# Reading the interface between a minibinder and an SRPBCC protein

The surface we are covering lies on an SRPBCC family protein from Microbacteriaceae. On one side, strands and loops display arginines among prolines and glycines. Next to them, a helix presents a row of hydrophobic side chains. Our binder, a 79-residue miniprotein with three helices, lays its first helix across both regions.

Here is the target: MIRSESSVEVPRSAEDVFAFLADGTNNVKWRSGVHAIRHVRGRGVGAEFEQLLTGPGGRTMRANYRVVTSKEPTLLEFEVTAGPARPRGSFTITTVSSASCRVLFKIELEPQGVMKFVRGMIEAQVAAEVAAIQNLPRAMRNA

And here is the starting binder: DNYIEDLLEDVLDALLIAVDYMVEKGYTLKEIKDFILKQLKKVAKYVKKKFGIKVDKKELKKVYKEAVKYAKKQLKKAQ

Backbone model:
């Protein structure tokens, strides 16, 4: 099991941050490599997003996902349901003050099939994915 | 059939990721071709076992050819 995590303090309320992250169409604003994303259906648990990432050779890769836990404003969990890798992710949001919070982003992935061959590369990519949470304060400054 | 097409697209993306890695690590075209073929045989066995479906050999050949084409391109760039 590959696991990685990163956290960041955001000068916004936990409620604002939860809402921003729960709306997956915001992913283009803080994650690198998101080519396109749209909200397919649902709110909270069961919400589905069609997401395309930039892949090898400039190809797009599917990374559709579904929300599996939604405990506003403290916990949002998702699982990737399409694409070559099927990680689970979580955002844990802890209030620091009425106007600030800390966000812990975790990703878990067990590489399957072909992806087992490139485990070390996948570990590095997962670490970079969670590290992108550092962009969140900047992405939310103009929201 | 639509499900199998989606699975093969995911497999192709995974193969291209592995090709990039193998090129970076200095694998030869022959080694990369052998790897691709081995992985596609595993995919065919997986689909047969899980769904009772025999993947069309034409579809597997298309994935193989596309992955090899990509490998040749990446090897040329890497020199």
């Amino acid at each position: 099991m590959i696991r990685s995590e990163s956290s960041v303090e955001v000068p916004r309320s936990a409620e604002d941050v939860f809402a921003f992250l729960a709306d997956g169409t915001n992913n283009v604003k803080w994650r690198s490599g998101v080519h396109a994303i749209r909200h397919v259906r649902g709110r909270g648990v069961g919400a589905e997003f069609e997401q395309l990432l930039t892949g090898p050779g400039g190809r797009t890769m599917r990374a559709n996902y579904r929300v599996v836990t939604s405990k506003e404003p403290t916990l949002l969990e998702f699982e990737v349901t399409a694409g070559p890798a099927r990680p689970r992710g979580s955002f844990t949001i802890t209030t620091v003050s009425s106007a600030s919070c800390r966000v812990l982003f975790k990703i878990e992935l067990e590489p399957q099939g072909v992806m087992k061959f490139v485990r070390g590369m996948i570990e590095a990519q997962v670490a970079a994915e969670v590290a992108a949470i550092q962009n969140l304060p900047r992405a939310m400054r103009n929201a | 059939d639509n499900y199998i097409e989606d699975l093969l697209e995911d497999v192709l993306d995974a193969l291209l990721i592995a090709v990039d890695y193998m090129v970076e690590k200095g694998y030869t075209l022959k080694e990369i071709k052998d790897f691709i073929l081995k992985q596609l045989k595993k995919v065919a066995k997986y689909v047969k076992k899980k769904f009772g479906i025999k993947v069309d050999k034409k579809e597997l050949k298309k994935v193989y050819k596309e992955a090899v084409k990509y490998a040749k391109k990446q090897l040329k760039k890497a020199q």

Everything I say about structures and binding comes from computational prediction, with nothing measured. We compare each variant with the baseline, meaning the best design so far.

## 1. L15V/Y21K/E24G

For L15V/Y21K/E24G, we'd expect much weaker binding than the baseline's. Binder Leu15 normally rests on target Val114, and Tyr21 on target Phe117, Val118 and Met121. Lysine brings a charge to that greasy patch, while glycine may loosen the helix. The variant has no reliable modelled placement, so these remain guesses.

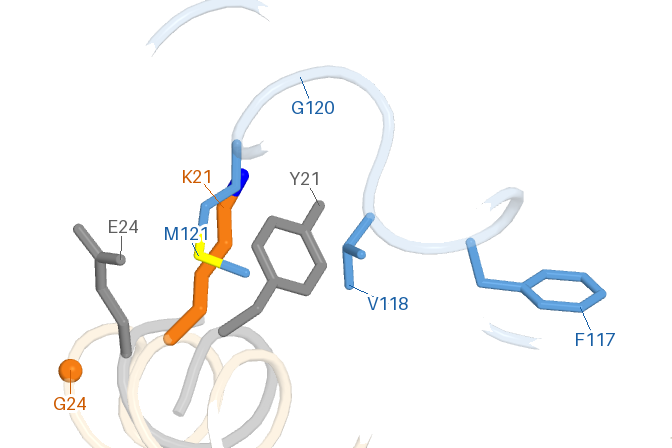
Y21K and E24G near target Phe117, Val118 and Met121, with old side chains gray, new ones orange and target residues blue. These views use one predicted model apiece and draw its polar contacts as dashes; the discussion ignores those that don't recur across predictions.

## 2. D10S/D13Y/Y27S

The D10S/D13Y/Y27S variant is predicted to bind far less tightly, and its position on the target is uncertain. In the baseline, binder Asp10 forms salt bridges with target Arg62 and Arg86, and Asp13 with target Arg59. Losing both charges seems likelier to matter than losing Tyr27, which only grazes target Phe117.

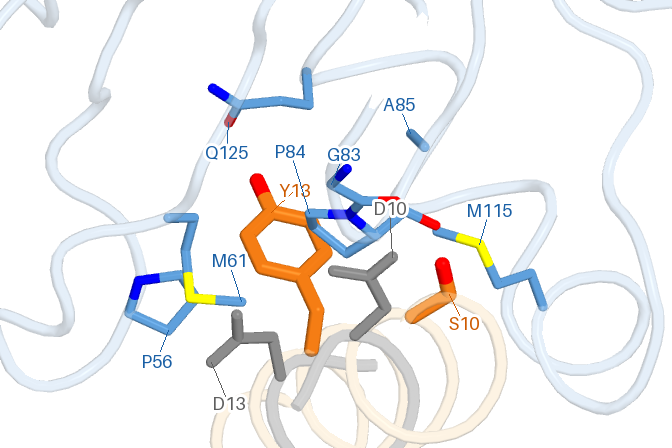
D10S and D13Y near target Met61, Gly83 and Pro84.

## 3. I17R/E24N/Y27W

I17R/E24N/Y27W comes out as a much worse binder in the prediction, with no dependable docking. Binder Ile17 normally sits against target Pro56 and Met115, a nonpolar spot that probably suits arginine poorly. With two other substitutions present, though, we can't isolate the cause.

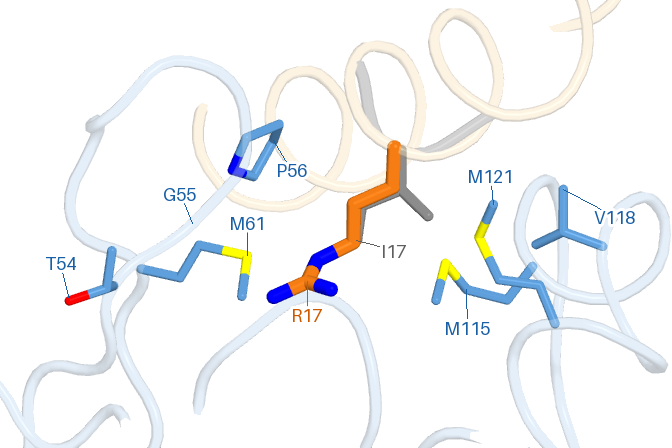
I17R, laid onto the baseline's pose, near target Pro56, Met61 and Met115.

## 4. V11E/Q39H/E66K

With V11E/Q39H/E66K, we'd expect stronger binding, so this becomes our baseline. Binder His39 lies against target Val114, as the glutamine did, and position 11 still has no lasting contact. Position 66 gives up its salt bridge to target Arg59, but binder Glu9 picks one up. Binder Ala14 and Leu15 actually lose some packing, so the contacts don't readily explain the gain.

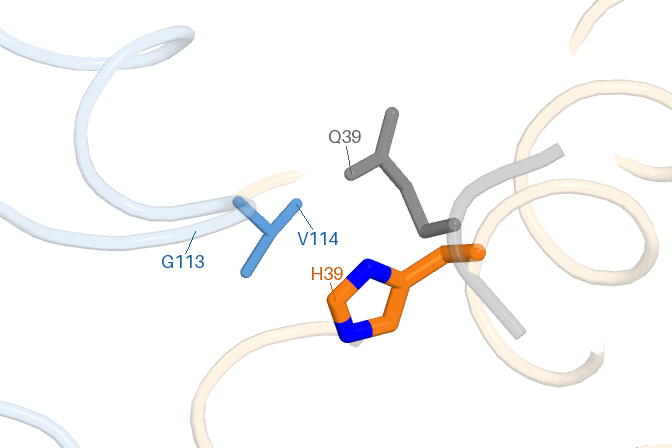
Q39H beside target Gly113 and Val114.

## 5. L12I

L12I is predicted to bind less tightly than this new baseline. Binder Leu12 leans on target Arg59, whereas isoleucine scarcely reaches it. An arginine has a hydrocarbon stem to pack against, and moving the branch closer to the binder's backbone seems to cost that fit.

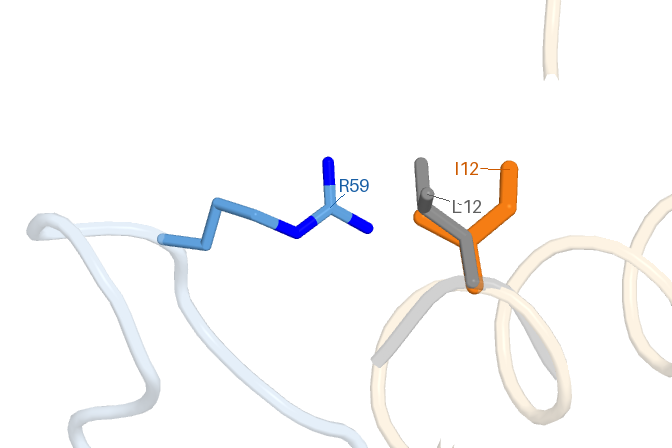
L12I beside target Arg59.

## 6. D10S/D13H/I17K

D10S/D13H/I17K is computed to be a far worse binder, and it finds no convincing placement. It removes the binder aspartates that pair with target Arg59, Arg62 and Arg86, and replaces the isoleucine against target Pro56 and Met115 with a charged residue. Any of these could be responsible.

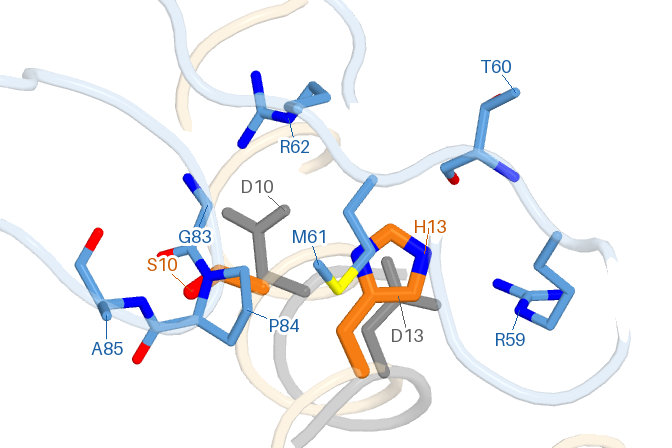
D10S and D13H, laid onto the baseline's pose, near target Arg59, Arg62 and Pro84.

## 7. D10E/I17W/F35Y

For D10E/I17W/F35Y, we'd expect much weaker binding, and the model can't settle on a complex. Glutamate keeps binder Asp10's charge but lengthens its reach. Tryptophan may crowd the space Ile17 fills, and tyrosine adds a hydroxyl where binder Phe35 meets target Val114 and Phe117. Shape may matter here as well as chemical class.

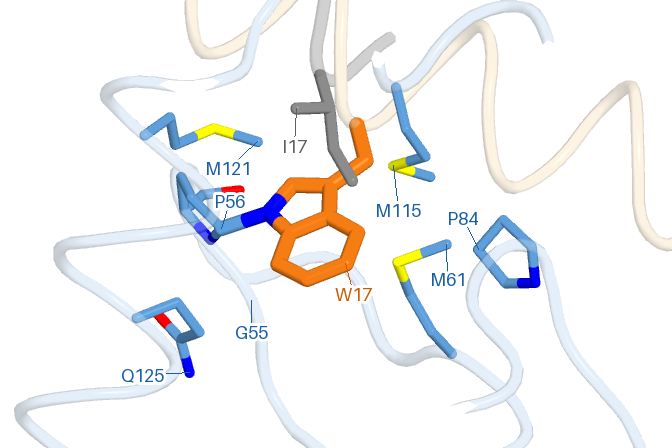
I17W near target Pro56, Met61 and Met115.

## 8. D1S/E9R/Y21F

D1S/E9R/Y21F is predicted to bind more tightly, and we carry it forward. Binder Phe21 keeps the tyrosine's contacts with target Phe117, Val118 and Met121, and dropping the hydroxyl may suit that nonpolar patch. Surprisingly, position 9 trades its salt bridge with target Arg59 for packing against Arg62, despite their like charges. Binder Leu16 gains contact with Arg59, and position 1 stays out of the interface. We can't divide the credit.

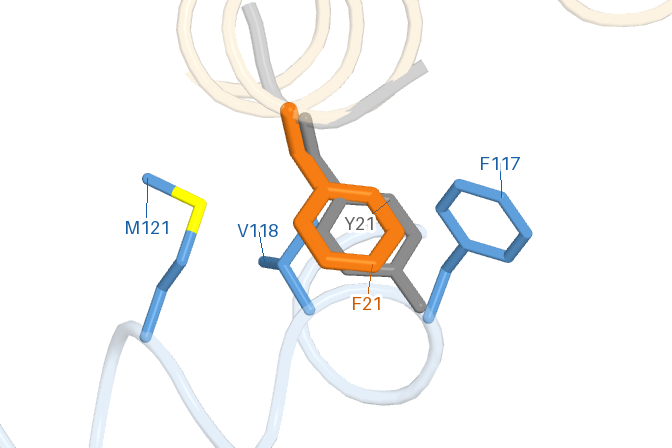
Y21F against target Phe117, Val118 and Met121.

## 9. A14Q

A14Q makes a much worse binder, according to the prediction. Binder Ala14 only brushes target Pro84, Val114 and Met115. Glutamine presses on Pro84 and Val114 and hydrogen-bonds to the Pro84 backbone. But binder Ile17 loses target Met115, and binder Tyr70 loses its hydrogen bond to target Gly57. The larger side chain appears to disturb how the binder seats.

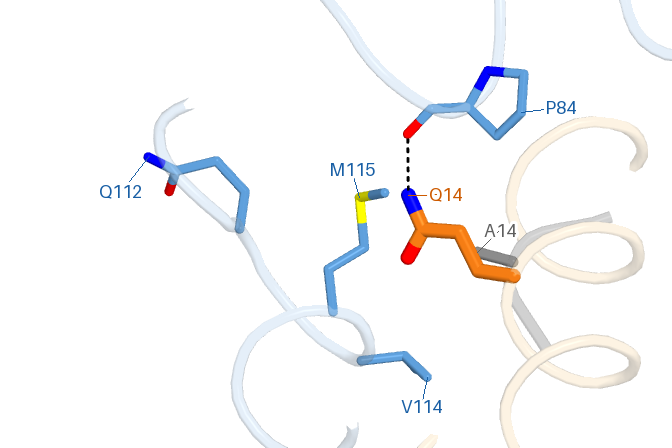
A14Q among target Pro84, Val114 and Met115.

## 10. K38Y

For K38Y, we'd expect stronger binding, and it takes over as the baseline. Neither lysine nor tyrosine at this site on the binder's second helix holds a contact with the target. Elsewhere, binder Arg9 gains a hydrogen bond to target Thr60, and Leu15 returns to target Val114. The effect is presumably indirect.

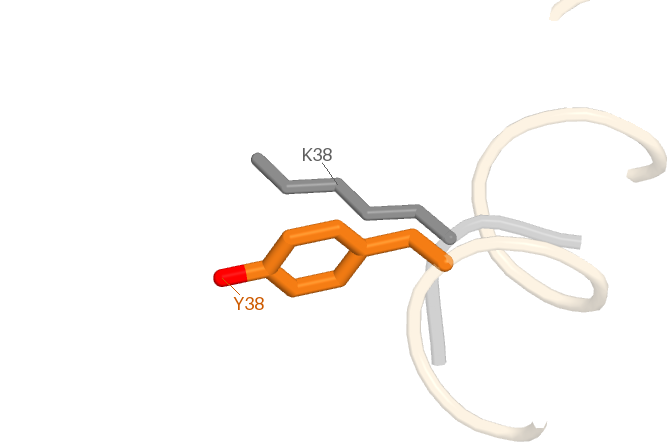
K38Y, with no target residue close enough to be drawn.

## 11. D13F/L16I/Y27K

D13F/L16I/Y27K is predicted to bind far less tightly. Binder Phe13 spreads over target Arg59, Thr60, Met61 and Pro84, but cannot keep the aspartate's salt bridge. Position 16 shifts from target Pro56 to Arg59, and position 27 lets go of target Phe117. The added packing apparently can't make up for these losses.

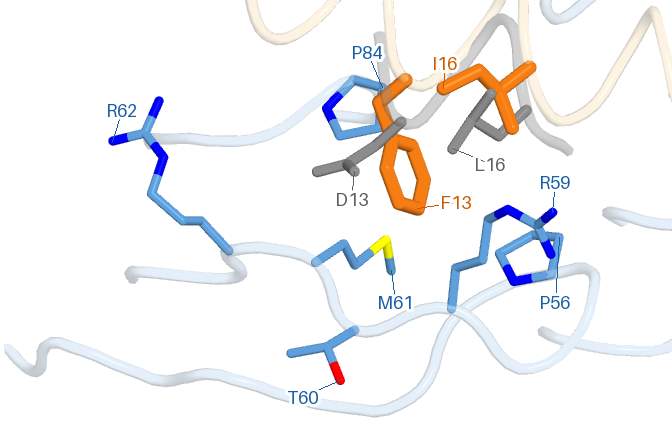
D13F and L16I near target Pro56, Arg59, Met61 and Pro84.

## 12. D13Q

D13Q is modelled as a worse binder than the baseline, and here we see position 13 alone. Glutamine touches target Pro84, giving up the salt bridge with Arg59 and the contact with Met61. Binder Asp6 also loses its bridge to target Arg62. That suggests the negative charge helps hold this stretch of helix in place.

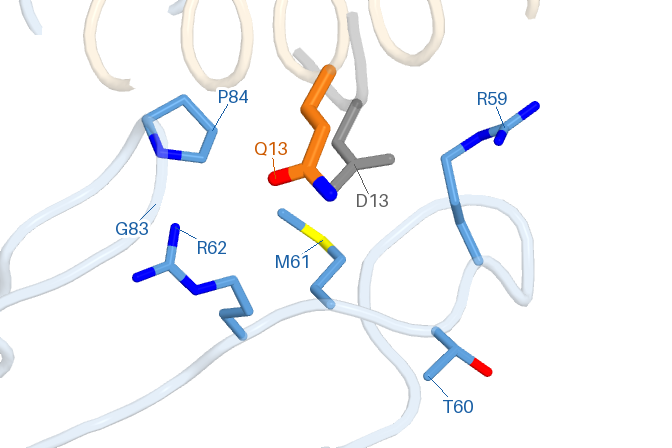
D13Q near target Arg59, Met61 and Pro84.

## 13. L15F

With L15F, we'd expect weaker binding. Like the binder's leucine, phenylalanine rests on target Val114, so the ring finds no new partner. Meanwhile binder Arg9 loses its hydrogen bonds to target Thr60. Perhaps the extra bulk nudges the helix.

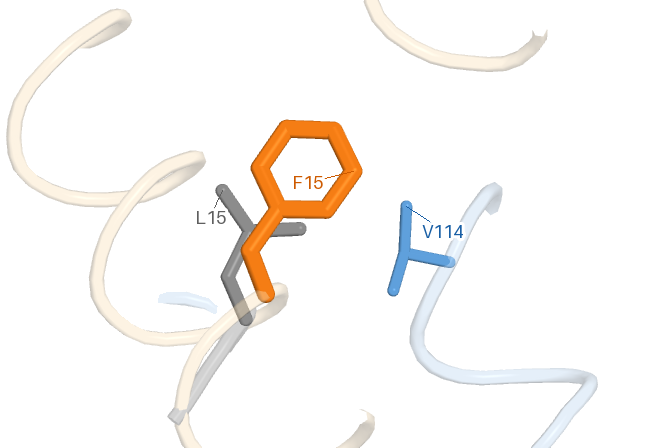
L15F beside target Val114.

## 14. D10N/A14E/Y70I

D10N/A14E/Y70I is predicted to bind much less tightly, with no trustworthy arrangement on the target. Asparagine neutralizes the binder's partner for target Arg62 and Arg86. Glutamate puts bulk and charge beside target Val114, and isoleucine replaces the binder ring covering target Pro56 and Gly57. All three are plausible costs.

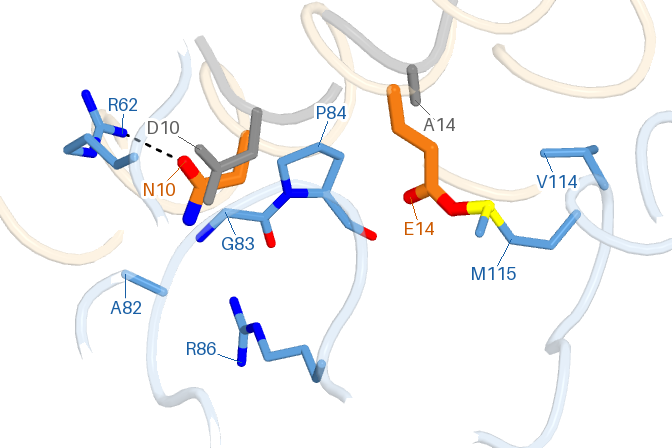
D10N and A14E near target Arg62, Pro84, Arg86 and Val114.

## 15. L16F

L16F is a far worse binder in the prediction. Binder Leu16 touches target Pro56, and phenylalanine extends that contact to Gly57 and Arg59. Yet its neighbor Leu15 comes off target Val114. I'd infer that the ring is too bulky for this loop, although the contacts hardly explain so large a drop.

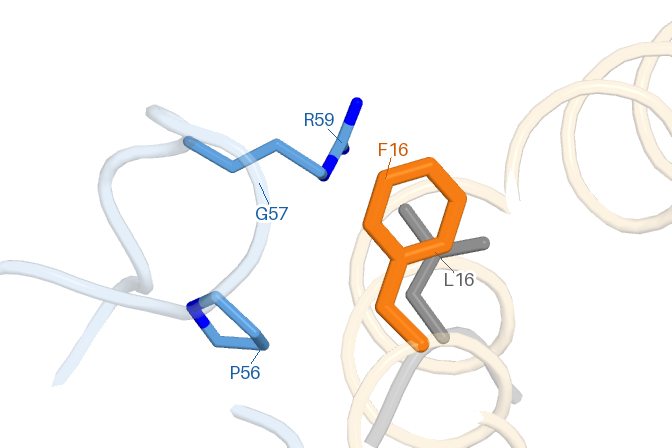
L16F against target Pro56, Gly57 and Arg59.

## 16. R9E/F21Y/H39Y

For R9E/F21Y/H39Y, we'd expect much weaker binding. Binder Glu9 regains its salt bridge with target Arg59, and Tyr39 reaches target Gly113 and hydrogen-bonds to the Val114 backbone. However, position 9 no longer bonds to target Thr60, Leu15 leaves Val114, and binder residues 21, 22 and 27 all lose target Phe117. Tyr21 reached Phe117 in earlier designs, so its hydroxyl alone is unlikely to explain this.

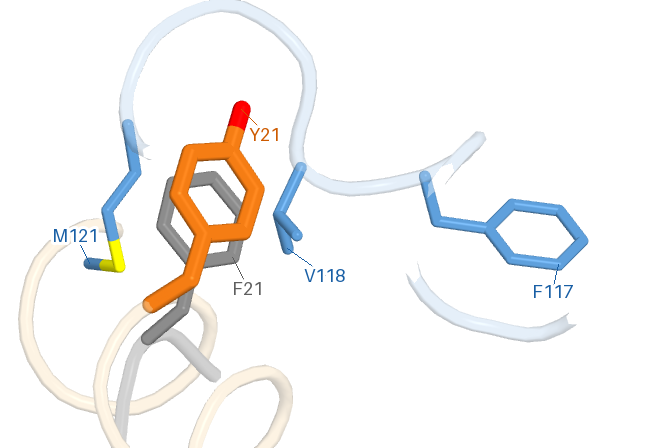
F21Y near target Phe117, Val118 and Met121.

## What this target wants from a binder

Our best design is variant 10, which carries D1S/E9R/V11E/Y21F/K38Y/Q39H/E66K. It has a confidently modelled interface and is predicted to bind far better than the start.

Its sequence is: SNYIEDLLRDELDALLIAVDFMVEKGYTLKEIKDFILYHLKKVAKYVKKKFGIKVDKKELKKVYKKAVKYAKKQLKKAQ

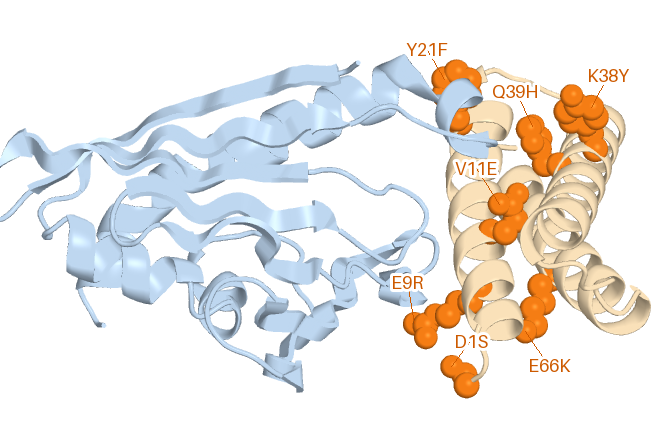
The whole final complex, with the target pale blue, the binder pale orange and side chains that differ from the start as orange spheres.

Facing target Arg59, Arg62 and Arg86, the predictions favor aspartates at binder positions 6, 10 and 13. The evidence is cleanest for Asp13, since Asp10 only changes alongside other residues and Asp6 is never varied. Charge matching isn't the whole story, because the best design uses Arg9 to hydrogen-bond with target Thr60.

Through the middle of the first helix, they favor closely fitting nonpolar side chains: leucines at 12, 15 and 16, a small alanine at 14 and, less directly, isoleucine at 17. Binder Tyr70 covers the target loop at Pro56 and Gly57. Over the target's hydrophobic helix, the favored design uses Phe21, Met22, Tyr27 and Phe35 around target Phe117, with His39 beside target Val114. Away from the interface, Tyr38 is favored too.

What the predictions discourage is removing the acidic anchors, putting charges on the hydrophobic patches, or enlarging positions 14 to 16. On this surface, a new local contact often comes at the expense of contacts elsewhere.